Scientist: The target is a bacterial HTH arsR-type domain-containing protein: MAVHKKEAFSQAEQDLAAFAKALAHPARIAILKVLAEKCECICGEIVEILPLAQSTVSQHLKELKEAGLISGSIDGPRSCYCINYEAFKKMGSSFQGLMDAMKDPGTKCC

The starting minibinder has 67 residues: SRRDIFIAYLDGAAAFSALLLRRNGDSDDPETEELLRRLLERNGGSEEALLAAAREAVRRFNRYFNQ

Predicted starting complex, target first:
Amino acid sequence: MAVHKKEAFSQAEQDLAAFAKALAHPARIAILKVLAEKCECICGEIVEILPLAQSTVSQHLKELKEAGLISGSIDGPRSCYCINYEAFKKMGSSFQGLMDAMKDPGTKCC
Amino acid sequence: SRRDIFIAYLDGAAAFSALLLRRNGDSDDPETEELLRRLLERNGGSEEALLAAAREAVRRFNRYFNQ
């Protein structure tokens, strides 16, 4: 007999939550701004600009890549990263929808 | 410019994300609270002003990048 468990959250809700968690960190926002200004960067260039240790920058780049916000090849001394604008475009529509729903300040709760 | 629009989007999305995490009662990361505090300070301590700025930044980004 197979046990079937209900999904707690849809894939779209899970994707939005992961995106929000990846963005709500000042170091990751700073890294993304550097990539936006330079179009593409290696990790060493980011370390020169930001007040972060190389191991910290590397970990944040890994987290951003795993969340789908940047793309890049890890190719020894020439690991290069750039922004995945398609991911940001997808989530921009979701954010706009949520923000528009929150625009009604007259809603009484309990 | 395109970069300015994207950078403003990053700040807006980050502010909105931090507010959502706090509203759920699960703002357990001091880095997230510090980010929100700094963004609120830039908007006169007003959550309404922060959300309005975030909304405008997200709308501009969507128009520019979705054509």

Where do they meet?

Colleague: The binder's first helix lies across a largely hydrophobic target surface that includes Ile29, Leu32, Phe88 and Phe95. Its second helix meets target Ala24 to Pro26, and its third follows the target helix bearing Gly92 and Met99. All structures and binding effects here are computed, not measured. Each candidate alters the parent sequence, the best binder so far, and only improvements carry forward.

Scientist: Does phenylalanine 6 to tyrosine, with alanine 54 to methionine, improve binding, or is it a liability?

Colleague: It's a predicted liability. Tyr6 keeps the same target neighbours, Ala36, Ile83, Tyr85 and Phe88, while Met54 reaches target Met99. Burying a hydroxyl without a partner may be costly, but neither mutation is isolated.

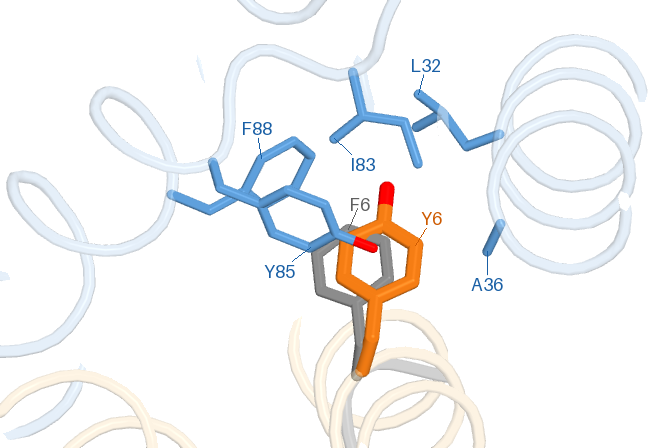
Phenylalanine 6 to tyrosine near target Ile83, Tyr85 and Phe88, with the old side chain gray, the new orange and the target blue. Throughout, dashed lines are the polar contacts of just the one model drawn; only those that persist from model to model count as bonds in the text.

Scientist: Do alanine 18 to valine and leucine 51 to methionine impair binding?

Colleague: No, predicted binding improves, and this becomes the parent sequence. In the first helix, Val18 rests against target Ala24, which alanine only grazed, and nearby Leu20 gains target Leu16. Position 51 stays off the interface, so snugger packing around Val18 is plausible, though unproven.

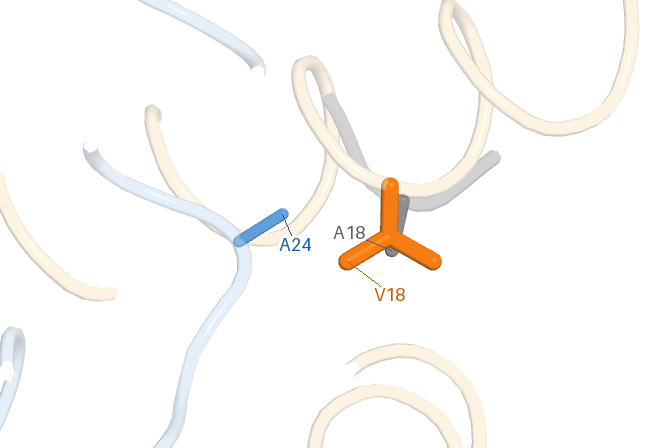
Alanine 18 to valine beside target Ala24.

Scientist: What impact do phenylalanine 6 to tyrosine and threonine 32 to tryptophan have on binding strength?

Colleague: Predicted strength falls sharply. Tyr6 again keeps its neighbours. In the second helix, Trp32 trades a hydrogen bond to the backbone of target Ala24 for packing, while binder Leu20 and Leu21 lose contacts. Its bulk may unsettle the fit.

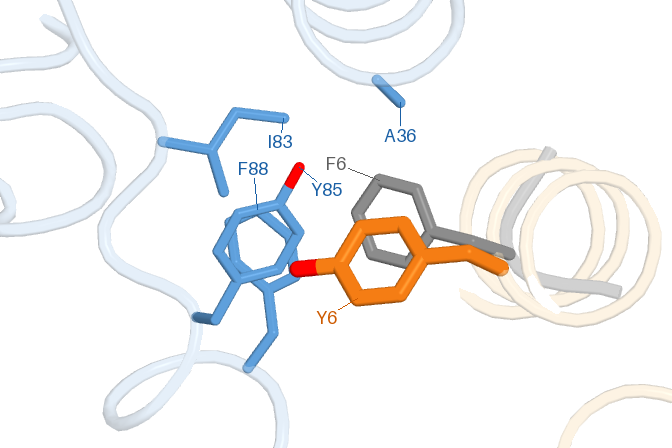
Phenylalanine 6 to tyrosine among target Ala36, Ile83, Tyr85 and Phe88.

Scientist: What's your verdict on alanine 13 to isoleucine with arginine 23 to phenylalanine?

Colleague: Very unfavourable in the model. Ala13, midway along the first helix, sits against target Phe95, and isoleucine also reaches target Leu23. Phe23 loses arginine's faint contact with target Met102. I suspect the branched isoleucine crowds a tight space.

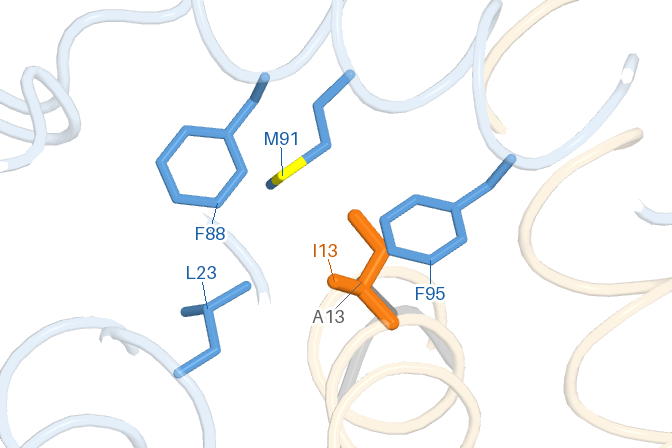
Alanine 13 to isoleucine near target Leu23 and Phe95.

Scientist: What do you predict for alanine 13 to isoleucine with asparagine 66 to tyrosine?

Colleague: Probably much weaker engagement. Near the binder's end, Tyr66 keeps a hydrogen bond to the target backbone at Lys89 and adds one at Lys90. But Ile13 again meets target Leu23 and Phe95, and a peripheral bond may not offset central crowding.

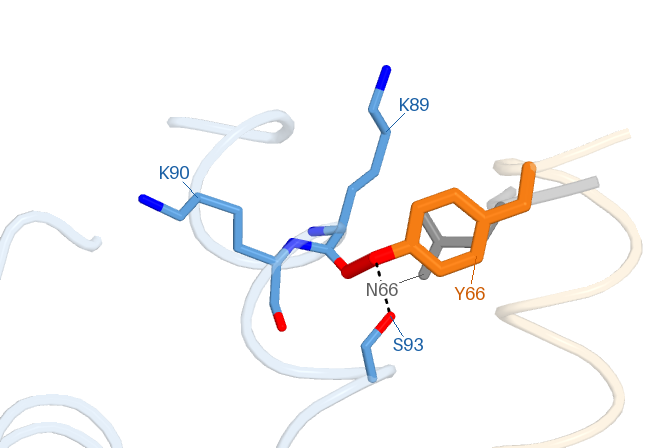
Asparagine 66 to tyrosine near target Lys89 and Lys90.

Scientist: Is glutamate 31 to aspartate, with asparagine 62 to phenylalanine, enhancing, neutral or detrimental?

Colleague: Detrimental to computed affinity. Asp31 gains a hydrogen bond to target His25. In the third helix, Phe62 covers target Gly92, Ser93 and Gln96 but cannot make asparagine's hydrogen bonds to Gln96 and the Gly92 backbone, which may be the greater loss.

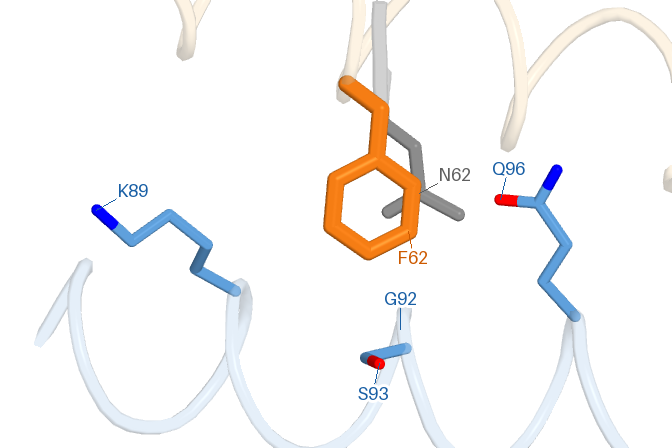
Asparagine 62 to phenylalanine near target Gly92, Ser93 and Gln96.

Scientist: Is alanine 13 to tyrosine, with valine 58 to serine, an improvement or a liability?

Colleague: A severe predicted liability. The binder cannot be placed reliably, so its new contacts are unknown. Tyrosine may not fit against target Phe95, and serine gives up the hydrophobic surface that valine offered target Met99.

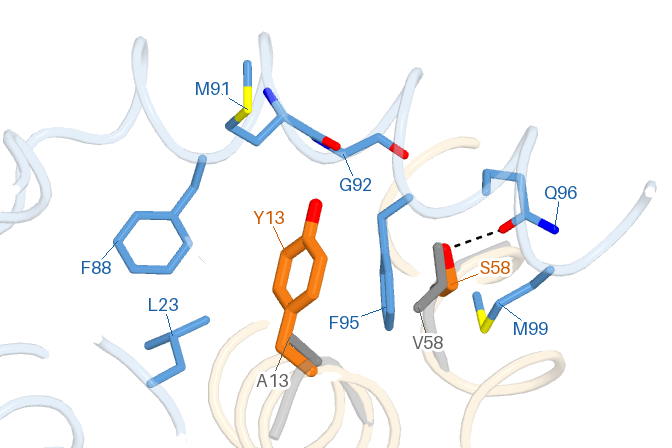
Alanine 13 to tyrosine and valine 58 to serine, with target Phe95 and Met99.

Scientist: Do alanine 13 to tyrosine and phenylalanine 61 to aspartate impair binding?

Colleague: Yes, modelled binding is badly impaired, again without a trustworthy arrangement. Besides possible crowding at position 13, a charge replaces the third-helix ring that lay against target Phe88 and Lys89.

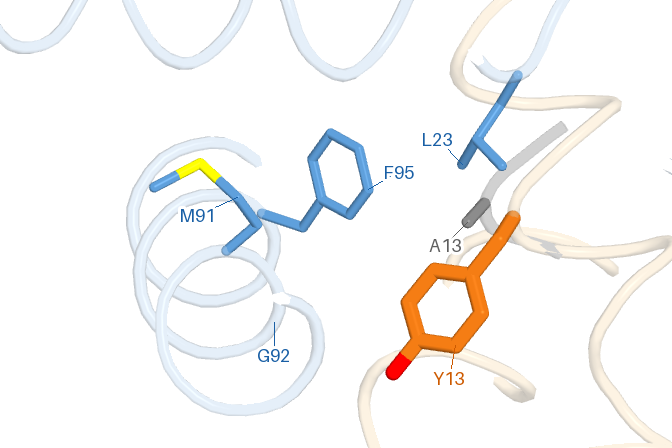
Alanine 13 to tyrosine, with target Leu23 and Phe95.

Scientist: How do tyrosine 9 to phenylalanine and alanine 13 to valine affect binding strength?

Colleague: Predicted strength drops steeply. Phe9 still touches target Phe88 and Gly92 but lacks the hydroxyl that bonded to their backbone. Val13 reaches beyond target Phe95 to Phe19 and Leu23. Lost bonds and added bulk could both contribute.

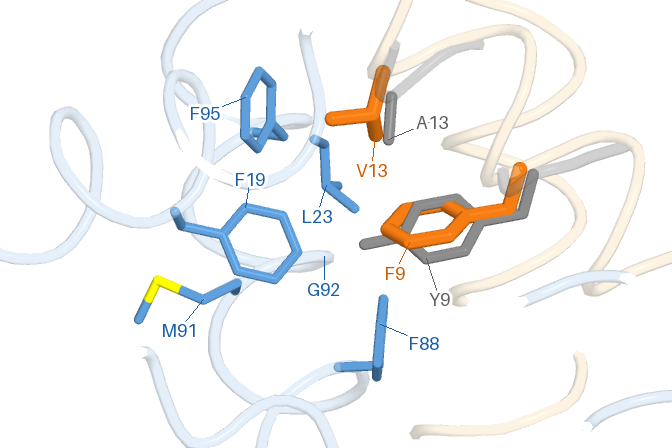
Tyrosine 9 to phenylalanine and alanine 13 to valine near target Phe88, Gly92 and Phe95.

Scientist: Your verdict on arginine 42 to histidine with phenylalanine 61 to methionine?

Colleague: Unfavourable; expected binding goes far down. His42 removes a positive charge near target Lys33, which ought to help, but Met61 only brushes target Phe88 and leaves Lys89. A flexible chain seems a poor substitute for the broad ring.

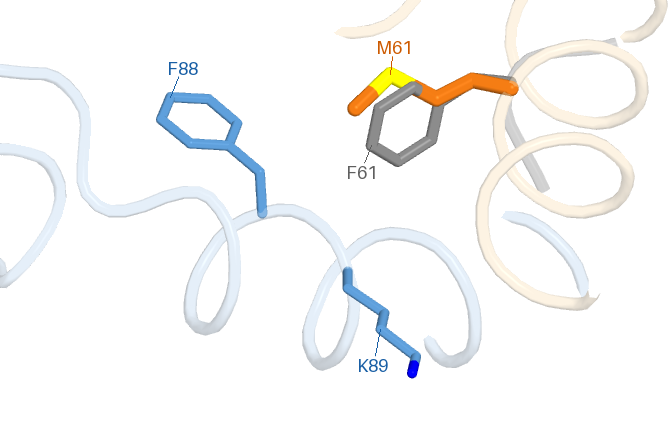
Phenylalanine 61 to methionine near target Phe88 and Lys89.

Scientist: What follows for engagement from glutamate 31 to histidine with phenylalanine 61 to aspartate?

Colleague: It's predicted to be much weaker. His31 stays against target His25, but Asp61 makes no lasting contact, and neighbouring Asn62 loses its hydrogen bond to target Gln96. That again suggests the ring supports this end of the helix.

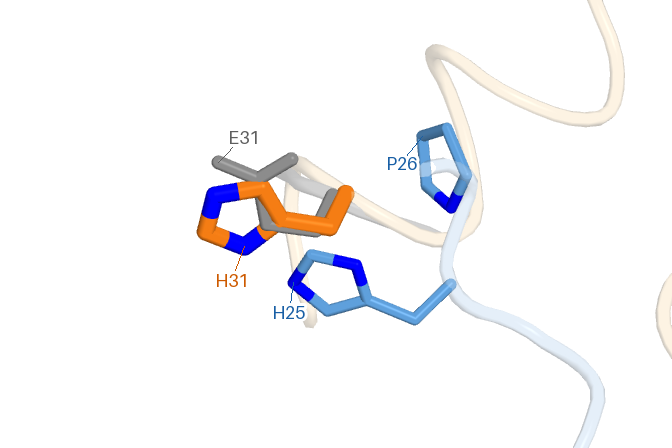
Glutamate 31 to histidine beside target His25 and Pro26.

Scientist: How would you classify glutamate 31 to methionine with threonine 32 to serine?

Colleague: Enhancing for predicted affinity, so both join the parent sequence. Met31 lies against target His25 and Pro26, where glutamate met only His25. Ser32 touches target Ala24 without threonine's backbone hydrogen bond. A nonpolar chain may suit those two rings, though the gain belongs to the pair.

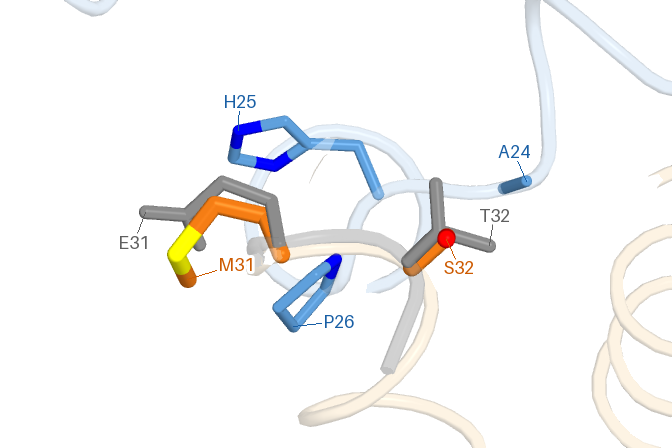
Glutamate 31 to methionine and threonine 32 to serine beside target Ala24, His25 and Pro26.

Scientist: Do isoleucine 7 to glutamate and alanine 13 to valine help or hurt?

Colleague: They hurt predicted binding greatly. Glu7 keeps touching target Lys33, without a salt bridge, and loses target Glu37, perhaps through repulsion. Val13 again adds target Phe19 and Leu23, while binder Leu10 loses target Lys33, as though the helix were displaced.

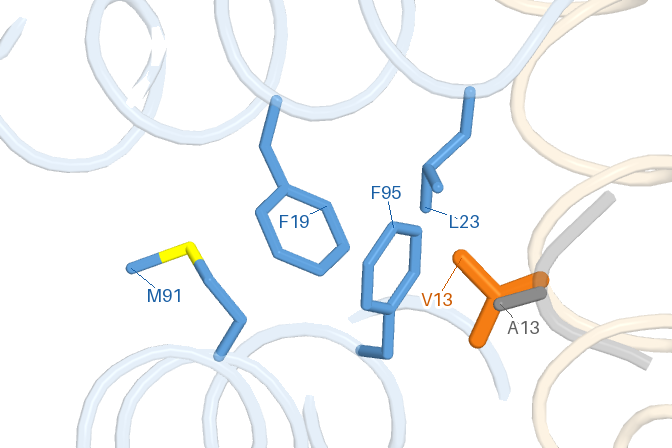
Alanine 13 to valine near target Phe19, Leu23 and Phe95.

Scientist: Does alanine 13 to valine impair binding when paired with leucine 39 to methionine?

Colleague: Yes, severely, by prediction. Position 39 has no stable target contact before or after, while Val13 picks up the same extra neighbours. This is the clearest hint that even valine is too large, although Met39 could affect the binder's fold.

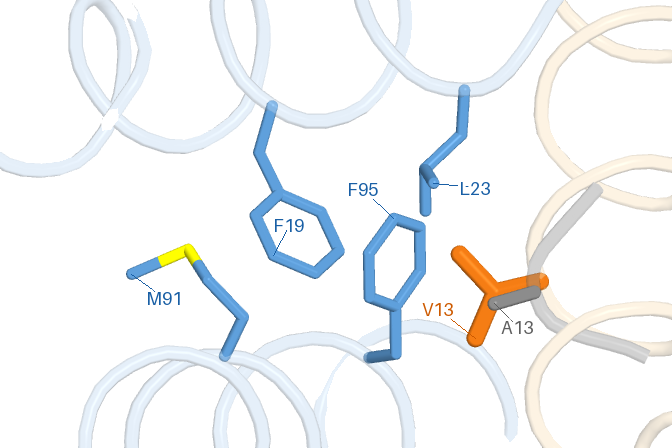
Alanine 13 to valine among target Phe19, Leu23, Met91 and Phe95.

Scientist: What's the impact of serine 17 to threonine with aspartate 29 to glutamate?

Colleague: Computed binding strength decreases greatly. Thr17 stays on target Ala20, and Glu29, in a loop, gains a salt bridge to target Arg28. Those contacts don't explain the drop, though binder Leu10, Leu20 and Leu21 each lose a packing partner.

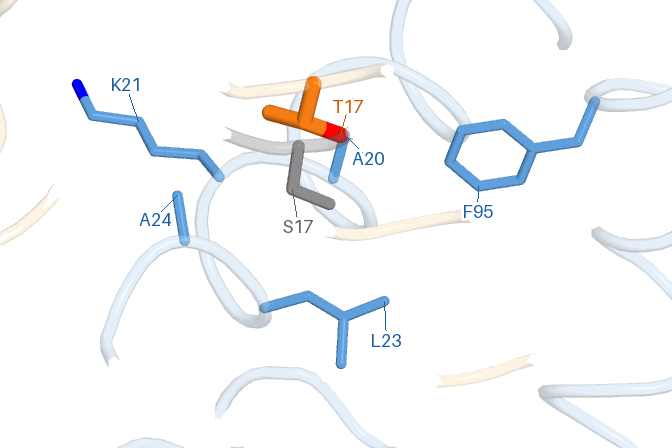
Serine 17 to threonine near target Ala20, Leu23 and Ala24.

Scientist: What verdict would you give alanine 14 to phenylalanine with glutamate 48 to arginine?

Colleague: Strongly unfavourable for predicted binding. Position 48 remains off the interface. Phe14 keeps target Ile29 and adds Ala24, while binder Ser32 and Leu35 lose that same alanine. The ring may push the second helix aside.

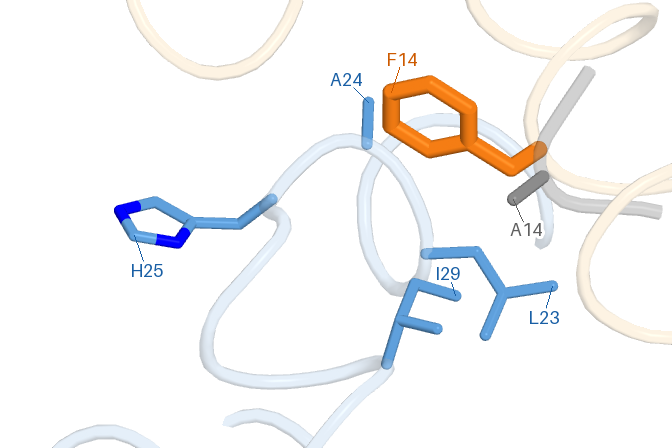
Alanine 14 to phenylalanine near target Ala24 and Ile29.

Scientist: Which design is best overall?

Colleague: The one combining alanine 18 to valine, leucine 51 to methionine, glutamate 31 to methionine and threonine 32 to serine. It is predicted to bind far better than the start, with a confidently modelled interface: SRRDIFIAYLDGAAAFSVLLLRRNGDSDDPMSEELLRRLLERNGGSEEALMAAAREAVRRFNRYFNQ

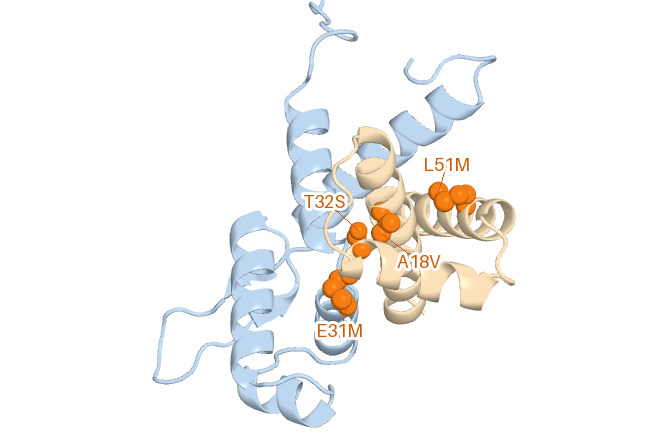
The final complex, with the target pale blue, the binder pale orange and the mutated side chains as orange spheres.

Scientist: So what does this target want from a binder?

Colleague: The predictions favour a closely fitting first helix. Hydrophobic Phe6 and Leu10 meet target Phe88, Tyr9 bonds to the target backbone, and Asp11 pairs with target Lys33. Positions 13 and 14 appear best left as alanine. Moderate nonpolar side chains, Val18 and Met31, seem to suit the target loop from Ala24 to Pro26, alongside a small residue at 32. On the third helix, the favoured choices are an aromatic ring at 61 and a hydrogen-bonding asparagine at 62.

Because the mutations come in pairs, these preferences are inferences. They argue against bulk at 13, 14 or 32, losing the ring at 61, and removing the polar groups at 9 or 62, even when the replacement touches more of the target.